# A helical minibinder against YceD

A cysteine, lying in a loop between an arginine and a leucine, was the most distinctive residue of the site studied here. It belonged to the large ribosomal RNA subunit accumulation protein YceD from a Gammaproteobacteria bacterium, and the sequence used may represent one domain. The binder had 81 residues, arranged as two helices joined by a loop. Nothing was tested at the bench, so every structure and every effect on binding came from computation.

Target sequence: MRDKLRNSYQVQKEVTRNGCFEGEISLAETKRLDELLLGSEFDRKGRKIAVSFEFSRNEYGIPMIMGSLETSLELECQRCLKALELPLQLDFKLMIDASDEIISNSDMDTIYSKDGYIDIIELVEDELLLAIPLVATHDDTACNEDWKAGQAESEANARENPFAVLQQLKTTD

Starting binder: SEEAARLYRIFELYYEPAIFDAAFIKLLVELYEKRKIGNSEELKNKIIKMYERAKKLFKLAYAFMKLFRAKLEEEMRREAQ

Modelled complex:
């Protein structure tokens, strides 16, 4: 049975008892992501992040946290600039306070506690941040034709020399 | 005019992704500094790639804003004649 979600967890306590937790947090709580997301703070209050995780130790005795996240983010499409819905389902498996020697011999990331505690909001922010693609776009059939004409003109004007556009401005002055 | 609106749209198509890239880079750098990622070279390369993309986008956005402004000024001069 999984316990009710909290924001802060004492690592040694939860690892010792193999604490298991689940619940939802609001996208409005992951404030570090606000600069990337469309919508107001009010819109983000209505979006939920489903969180489930547990504490354990790996075979070397190193504290671990593992779990899953499920949500949907609204981003600006990097092609047409219109709203893009990005569904995310991801799993994470992290060491806690692992030494550099352990990290260099493992494919697994480590996070660091603060005074023996971890903050689940920060963890969720970081995992979502890593999951956002470099250039998020609709597929080809979802974007409208209006941006295609603009992009074709911009490529023709700038393709040979980006400074040529600046020189055109200077000659009109 | 229709031409001025197209130039402004082209500006937006470069400017808005550049702003997004700048915000994204800031957050990724903070993450890189606070967390030991097992494949940290990959994240570092992603950040560098994004930085180069953002620089190019800002240069193009600036150029098209100037073209847009020049076109508006031309149109206002013709209307005043």
């Amino acid at each position: 049975m999984r316990d009710k979600l909290r924001n802060s967890y004492q690592v040694q306590k939860e690892v010792t008892r193999n604490g298991c937790f689940e619940g939802e947090i609001s996208l409005a709580e992951t404030k570090r992501l606000d600069e990337l997301l469309l919508g107001s703070e009010f819109d983000r209050k209505g979006r939920k992040i489903a969180v489930s995780f547990e504490f354990s130790r790996n075979e070397y005795g190193i504290p671990m946290i593992m779990g899953s996240l499920e949500t949907s983010l609204e981003l600006e499409c990097q092609r047409c600039l219109k709203a893009l819905e990005l569904p995310l389902q991801l799993d994470f498996k992290l060491m806690i306070d692992a030494s550099d020697e352990i990290i260099s011999n493992s494919d697994m990331d480590t996070i660091y506690s603060k005074d023996g505690y971890i903050d689940i909001i920060e963890l969720v922010e970081d995992e979502l941040l890593l999951a956002i693609p470099l250039v998020a776009t609709h597929d080809d059939t979802a974007c409208n034709e209006d941006w295609k004409a603009g992009q074709a003109e911009s490529e023709a004007n700038a393709r040979e020399n980006p400074f040529a556009v600046l020189q055109q401005l200077k000659t009109t002055d | 005019s229709e031409e001025a609106a197209r130039l402004y749209r082209i500006f937006e198509l470069y400017y808005e992704p550049a702003i997004f890239d700048a915000a994204f880079i800031k957050l990724l750098v903070e993450l890189y500094e606070k967390r030991k990622i097992g494949n940290s070279e990959e994240l570092k390369n992603k950040i560098i790639k994004m930085y180069e993309r953002a620089k190019k986008l800002f240069k193009l956005a600036y150029a098209f804003m100037k073209l847009f402004r020049a076109k508006l000024e031309e149109e206002m001069r013709r209307e005043a004649q």

Each trial made one or more replacements in the parent sequence, meaning the best design up to that point, and was compared with it.

## Helix 1 beside the target's E35 and L36

In trial 1, with A23→L, the model suggested that the binder might well bind the target more avidly. The alanine, on helix 1, had only grazed the target's E35 and L36, whereas leucine rested against E35, probably because its longer side chain could reach the glutamate's aliphatic stem. Elsewhere, the binder's L13 met target C80, its Y14 hydrogen-bonded to the backbone of target G150, and its E30 formed a salt bridge with target R32. This variant became the parent sequence.

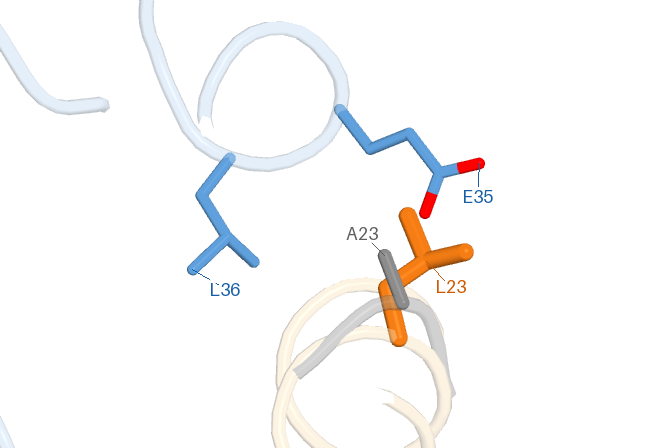
A23→L beside target E35 and L36, with the old side chain in gray, the new one in orange and target residues in blue. Dashes in these pictures mark polar contacts in a single prediction; the discussion ignores those that don't recur across predictions.

In trial 2, with D21→I installed, the binder was predicted to be far inferior. The aspartate, on helix 1, had made only glancing contact with target Q78. The variant could not be placed reliably on the target, and so slight an original contact did not explain the loss. The parent sequence was kept.

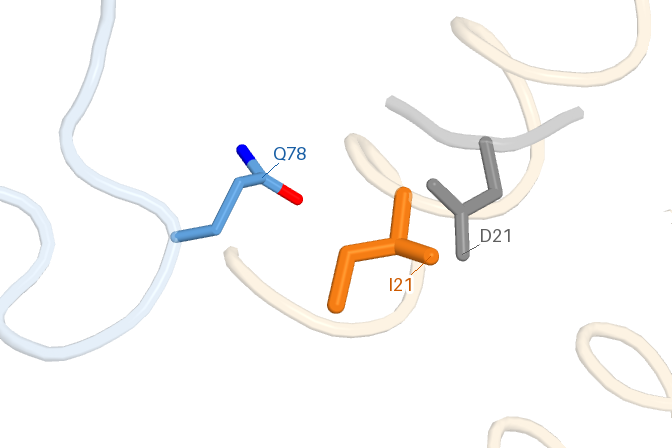
D21→I near target Q78, with the variant laid onto the earlier design's pose.

Under the trial 3 variant, L23→A with F24→H and L27→H, the computed interaction was disfavoured. On helix 1, A23 still met target E35. H24 kept the phenylalanine's contacts with target L36 and I132 and hydrogen-bonded to the backbone of L129. H27 gave up target L36 but hydrogen-bonded to E35 and the backbone of R32. The binder's E30 lost its salt bridge, and its L28 and L31 slipped off target L129. Thinner hydrophobic packing may have outweighed the new hydrogen bonds, though no single replacement could be blamed. The set was dropped.

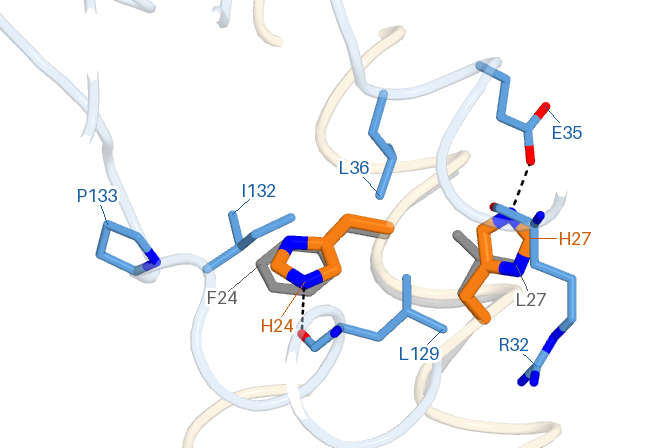
L27→H and F24→H among target R32, E35, L36, L129 and I132.

Judged against the parent sequence, L27→H alone, in trial 4, conferred little change in predicted binding. The histidine preserved the leucine's packing against target L36 and L129, and again hydrogen-bonded to E35 and the R32 backbone. An imidazole ring can both pack and hydrogen-bond, which suited this partly polar patch, but the binder's E30 lost its bridge to target R32, perhaps cancelling the gain. Leucine stayed.

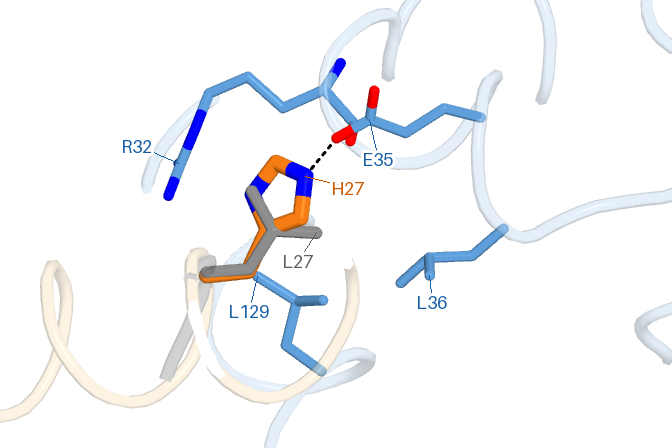
L27→H beside target R32, E35, L36 and L129.

## The charged rim and the surface around target I132

Trial 5 evaluated E16→M, E30→N and R35→H, and the resulting binder was modelled as far looser than the parent sequence. On helix 1, E16 had lain against target L81 near the like-charged E76, and E30 had paired with target R32. The binder's loop residue R35 had bridged target D109 and E127 while lying against L94 and I111. No dependable complex emerged. A shorter, mostly neutral histidine would struggle to serve both carboxylates, but its share of the damage was not isolated. None of the replacements was kept.

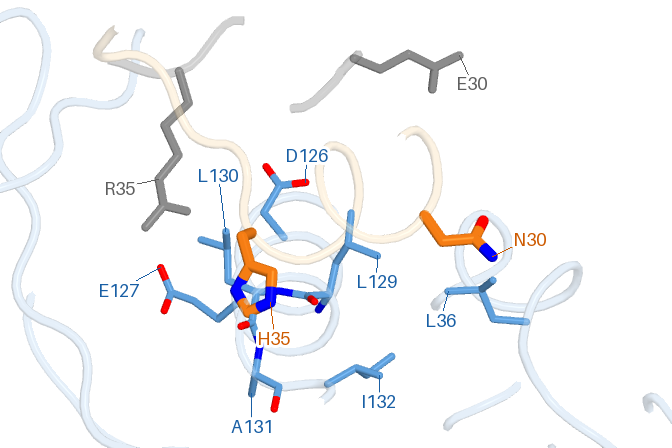
R35→H and E30→N, laid onto the earlier design's pose, with target L36, D126, E127, L129 and L130.

When E3→Q, L7→R and R53→K were engineered into the binder in trial 6, the target was predicted to find it a far looser partner. On helix 1, E3 had sat near the like-charged target E153 and L7 had had no stable partner, while R53 on helix 2 had leaned on target V135. The model found no convincing placement, which these modest contacts did little to explain. The parent sequence stood.

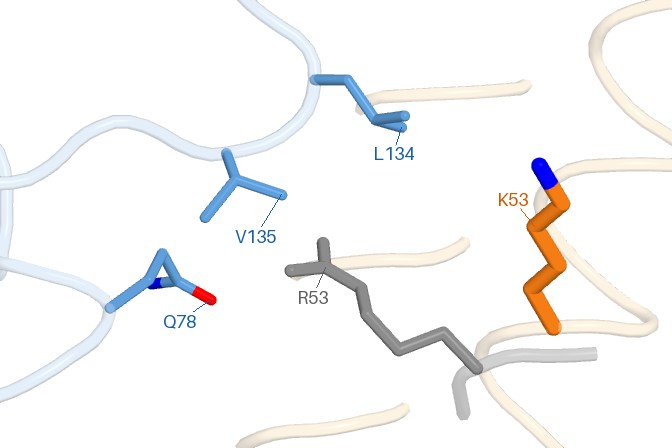
R53→K, laid onto the earlier design's pose, near target Q78, L134 and V135.

In trial 7, with D21→I, F24→H and K46→R, the binder was expected to bind more avidly. I21 now lay against target L134, and H24 again hydrogen-bonded to the L129 backbone while covering L36 and I132. On helix 2, K46 had touched target L134 and bonded to the backbone of I132; arginine, with its extra donors, bonded to the backbones of both L130 and I132. The binder's F20 shifted from target Q78 to L75 and I132, and its Y14 lost its hydrogen bonds.

Satisfying the target's exposed backbone plausibly helped, but credit belonged to the set. D21→I had fared very poorly alone, so its effect evidently depended on its companions. All three replacements entered the parent sequence.

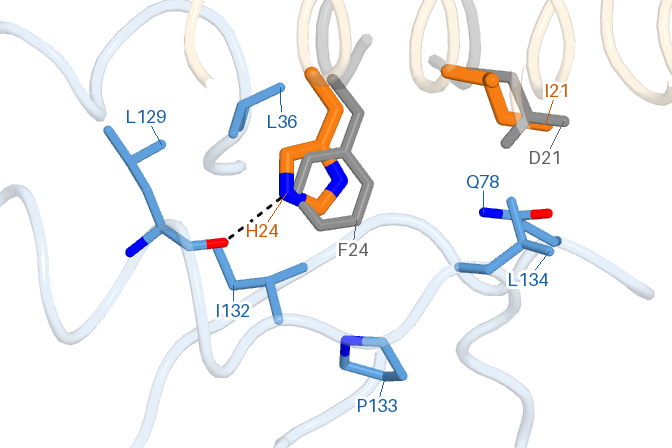
F24→H and D21→I beside target L36, Q78, L129, I132 and L134.

In trial 8, with F20→H, L27→Q and I37→P installed, the binder proved far inferior in the prediction. The binder's F20 had nestled among target L36, L75 and I132, its L27 had covered L36 and L129, and its loop residue I37 had just brushed D109. No credible binding arrangement remained. Making two packing residues polar may have weakened the hydrophobic centre, although position 27 had tolerated histidine, and proline may also have distorted the loop. The variant was set aside.

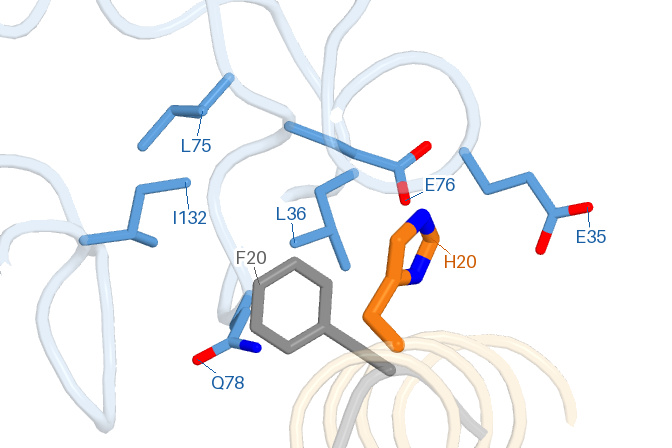
F20→H near target E35, L36, L75, Q78 and I132.

## Early helix 1 and the face toward target L130

Under the I10→R variant of trial 9, the modelled interaction was essentially unaffected. The isoleucine, early in helix 1, had rested on target G150, while arginine found no lasting partner despite the acidic residues nearby. That contact therefore seemed to contribute little. The parent sequence retained I10.

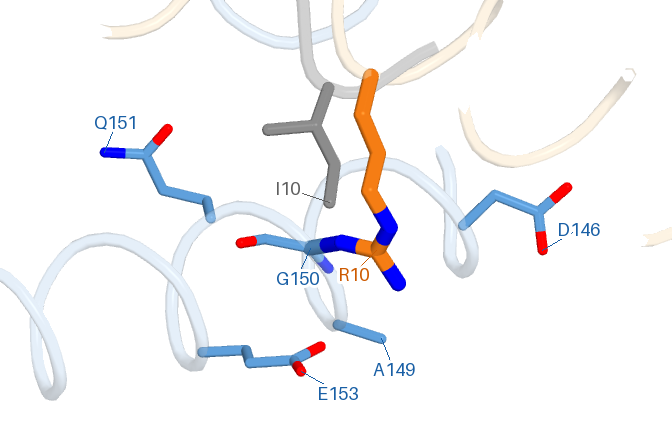
I10→R near target D146, G150, Q151 and E153.

Judged against the parent sequence, R9→L, L43→M and R46→P in trial 10 conferred greatly diminished predicted binding. Position 9 lost a faint contact with target D146, and M43, on helix 2, moved from target L130 to D107. P46 made none of the arginine's backbone hydrogen bonds. The binder shifted on the target, and its F20 left L75 and I132. Proline donates no hydrogen bond and disrupts helices, which made it the likeliest, though unproven, cause. Nothing was carried forward.

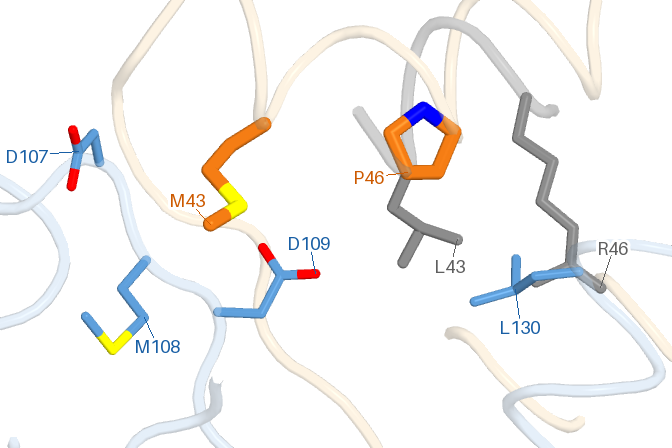
R46→P and L43→M near target D107, D109 and L130, with the old binder laid onto the new pose.

Trial 11 evaluated E16→R, L27→H and L43→F, and the result was computed to be a tighter binder than the parent sequence. R16 kept its contact with target L81 and turned a like-charge encounter with E76 into a salt bridge. H27 repeated its hydrogen bonds to target E35 and the R32 backbone, F43 took over the contact with L130, and the binder's F64 gained one with S154. Since L27→H had been neutral alone in an earlier parent, the charge reversal or the larger ring may have mattered more, but neither was tried separately. This became the parent sequence.

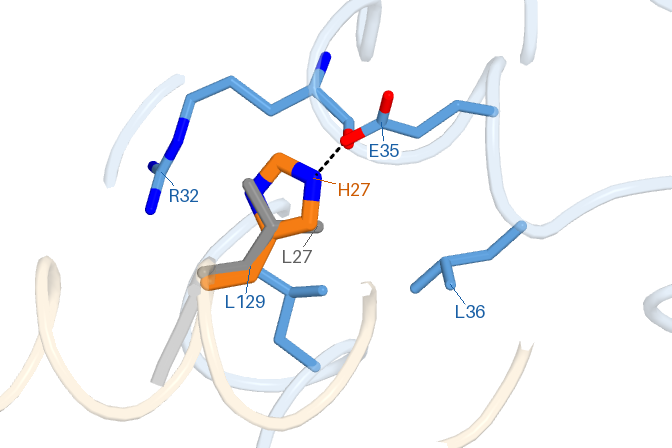
L27→H with target R32, E35, L36 and L129.

## The connecting loop and the outer edges

When K36→I, I37→V and K66→D were engineered into the binder in trial 12, the target was expected to find it a largely unchanged partner. In the loop, I36 lay against target I103 and Y112 as the lysine had, and kept the backbone-to-backbone hydrogen bond with T110. This suggested that the lysine's hydrocarbon stem and main chain mattered more than its charge. Position 37 still only skimmed target D109, and position 66, on helix 2, had no regular partner either way. The replacements were not adopted.

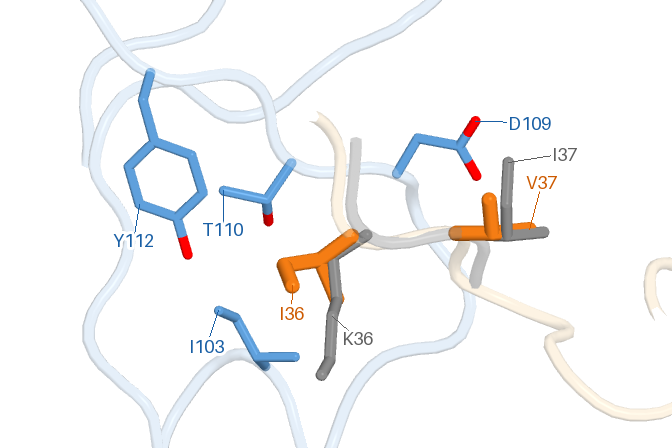
K36→I and I37→V beside target I103, D109, T110 and Y112.

In trial 13, with L67→F, the model suggested that the binder might well bind much as before. The leucine, on helix 2, had been in marginal reach of target N157 and Q168, and phenylalanine settled against N157. A ring on a polar residue at the periphery presumably buried little useful surface. L67 remained.

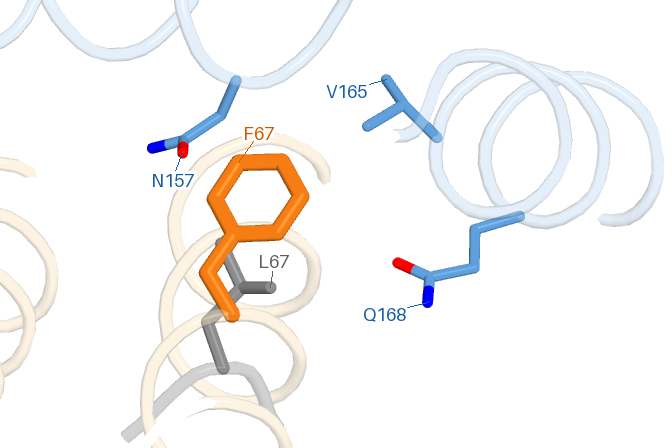
L67→F near target N157, V165 and Q168.

In trial 14, with L28→I, R35→K and R46→L installed, the binder was predicted to be markedly inferior. On helix 1, I28 scarcely reached target L129 and L130, which leucine had covered. The binder's K35 kept the salt bridge to target E127 but lost D109 and L94, L46 made no persistent contact, and the binder sat differently on the target. The losses at 35 and 46 echoed trials 5 and 10, hinting that arginine's reach and multiple donors were valuable at both. The parent sequence was unchanged.

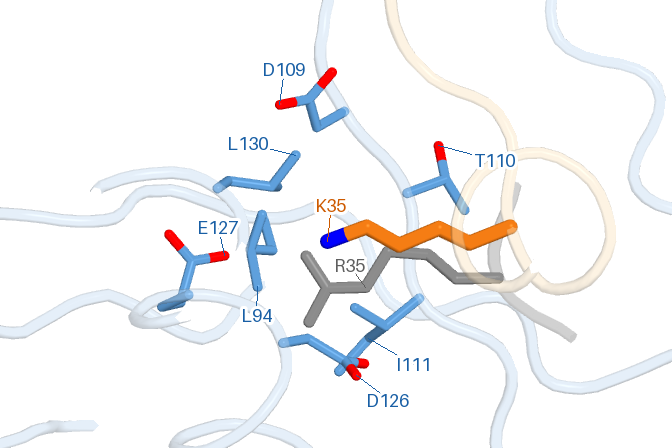
R35→K among target L94, D109, T110, I111 and E127.

Under the R6→N variant of trial 15, the predicted interaction was little affected. The arginine, near the start of helix 1, had formed a salt bridge with target E153, and asparagine made no steady contact. The binder's F64 also left target S154. The bridge was probably exposed enough for water to compensate. R6 was retained.

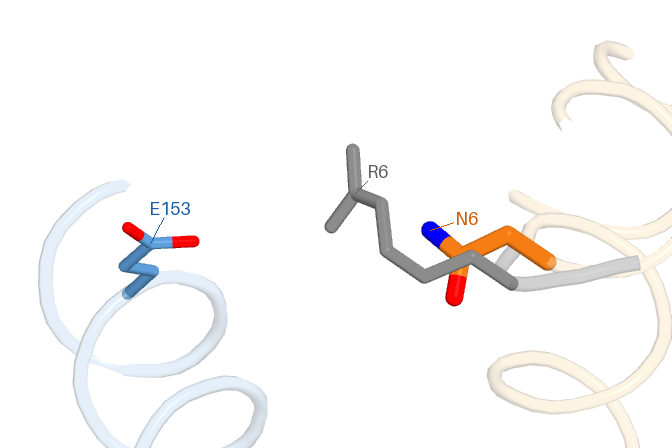
R6→N beside target E153.

Judged against the parent sequence, I21→L, N39→Y and F43→K in trial 16 conferred much weaker modelled binding. L21 nearly lost target L134, and Y39, in the loop, gave up a slight contact with D107. K43 left target L130 for a salt bridge with D109. The binder's K36 lost both target I103 and its backbone bond to T110, so the new charge may have drawn the loop out of register, though the effects could not be separated. The variant was discarded.

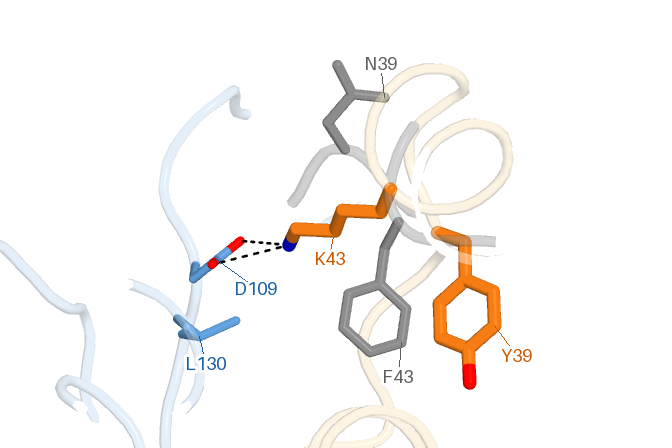
F43→K and N39→Y near target D109 and L130.

## The whole interface

The best design came from trial 11 and carried E16→R, D21→I, A23→L, F24→H, L27→H, L43→F and K46→R. It was predicted to bind far better than the starting binder, with a confidently modelled interface.

Final binder: SEEAARLYRIFELYYRPAIFIALHIKHLVELYEKRKIGNSEEFKNRIIKMYERAKKLFKLAYAFMKLFRAKLEEEMRREAQ

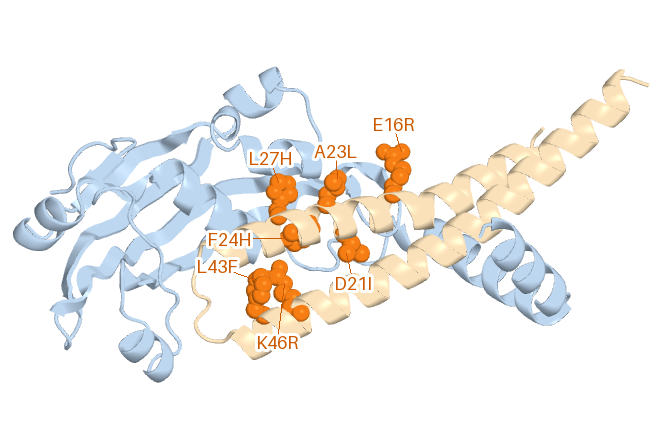
The final complex, with the target in pale blue, the binder in pale orange and side chains that differ from the start as orange spheres.

The predictions favoured a hydrophobic centre, with the binder's F20 on target L36 and I132, its L28 on L129 and L130, and its F43 on L130. Leucine at binder position 23, against target E35, was the only replacement that helped alone. Histidines at 24 and 27 combined packing with hydrogen bonds, and isoleucine at 21 reached target L134, but these appeared in improved designs only in particular combinations.

Around that centre, the predictions favoured arginine at three binder positions: 16 facing target E76, 35 between D109 and E127, and 46 on the backbone of L130 and I132. Binder position 36 accepted either lysine or isoleucine with its backbone paired to target T110, while 6, 10, 66 and 67 tolerated the changes tried.

The features to avoid, mostly inferred from combined replacements, were loss of arginine at 35, loss of hydrogen-bond donors at 46, a polar residue at 20, lysine at 43, proline in the loop or helix 2, and D21→I on its own.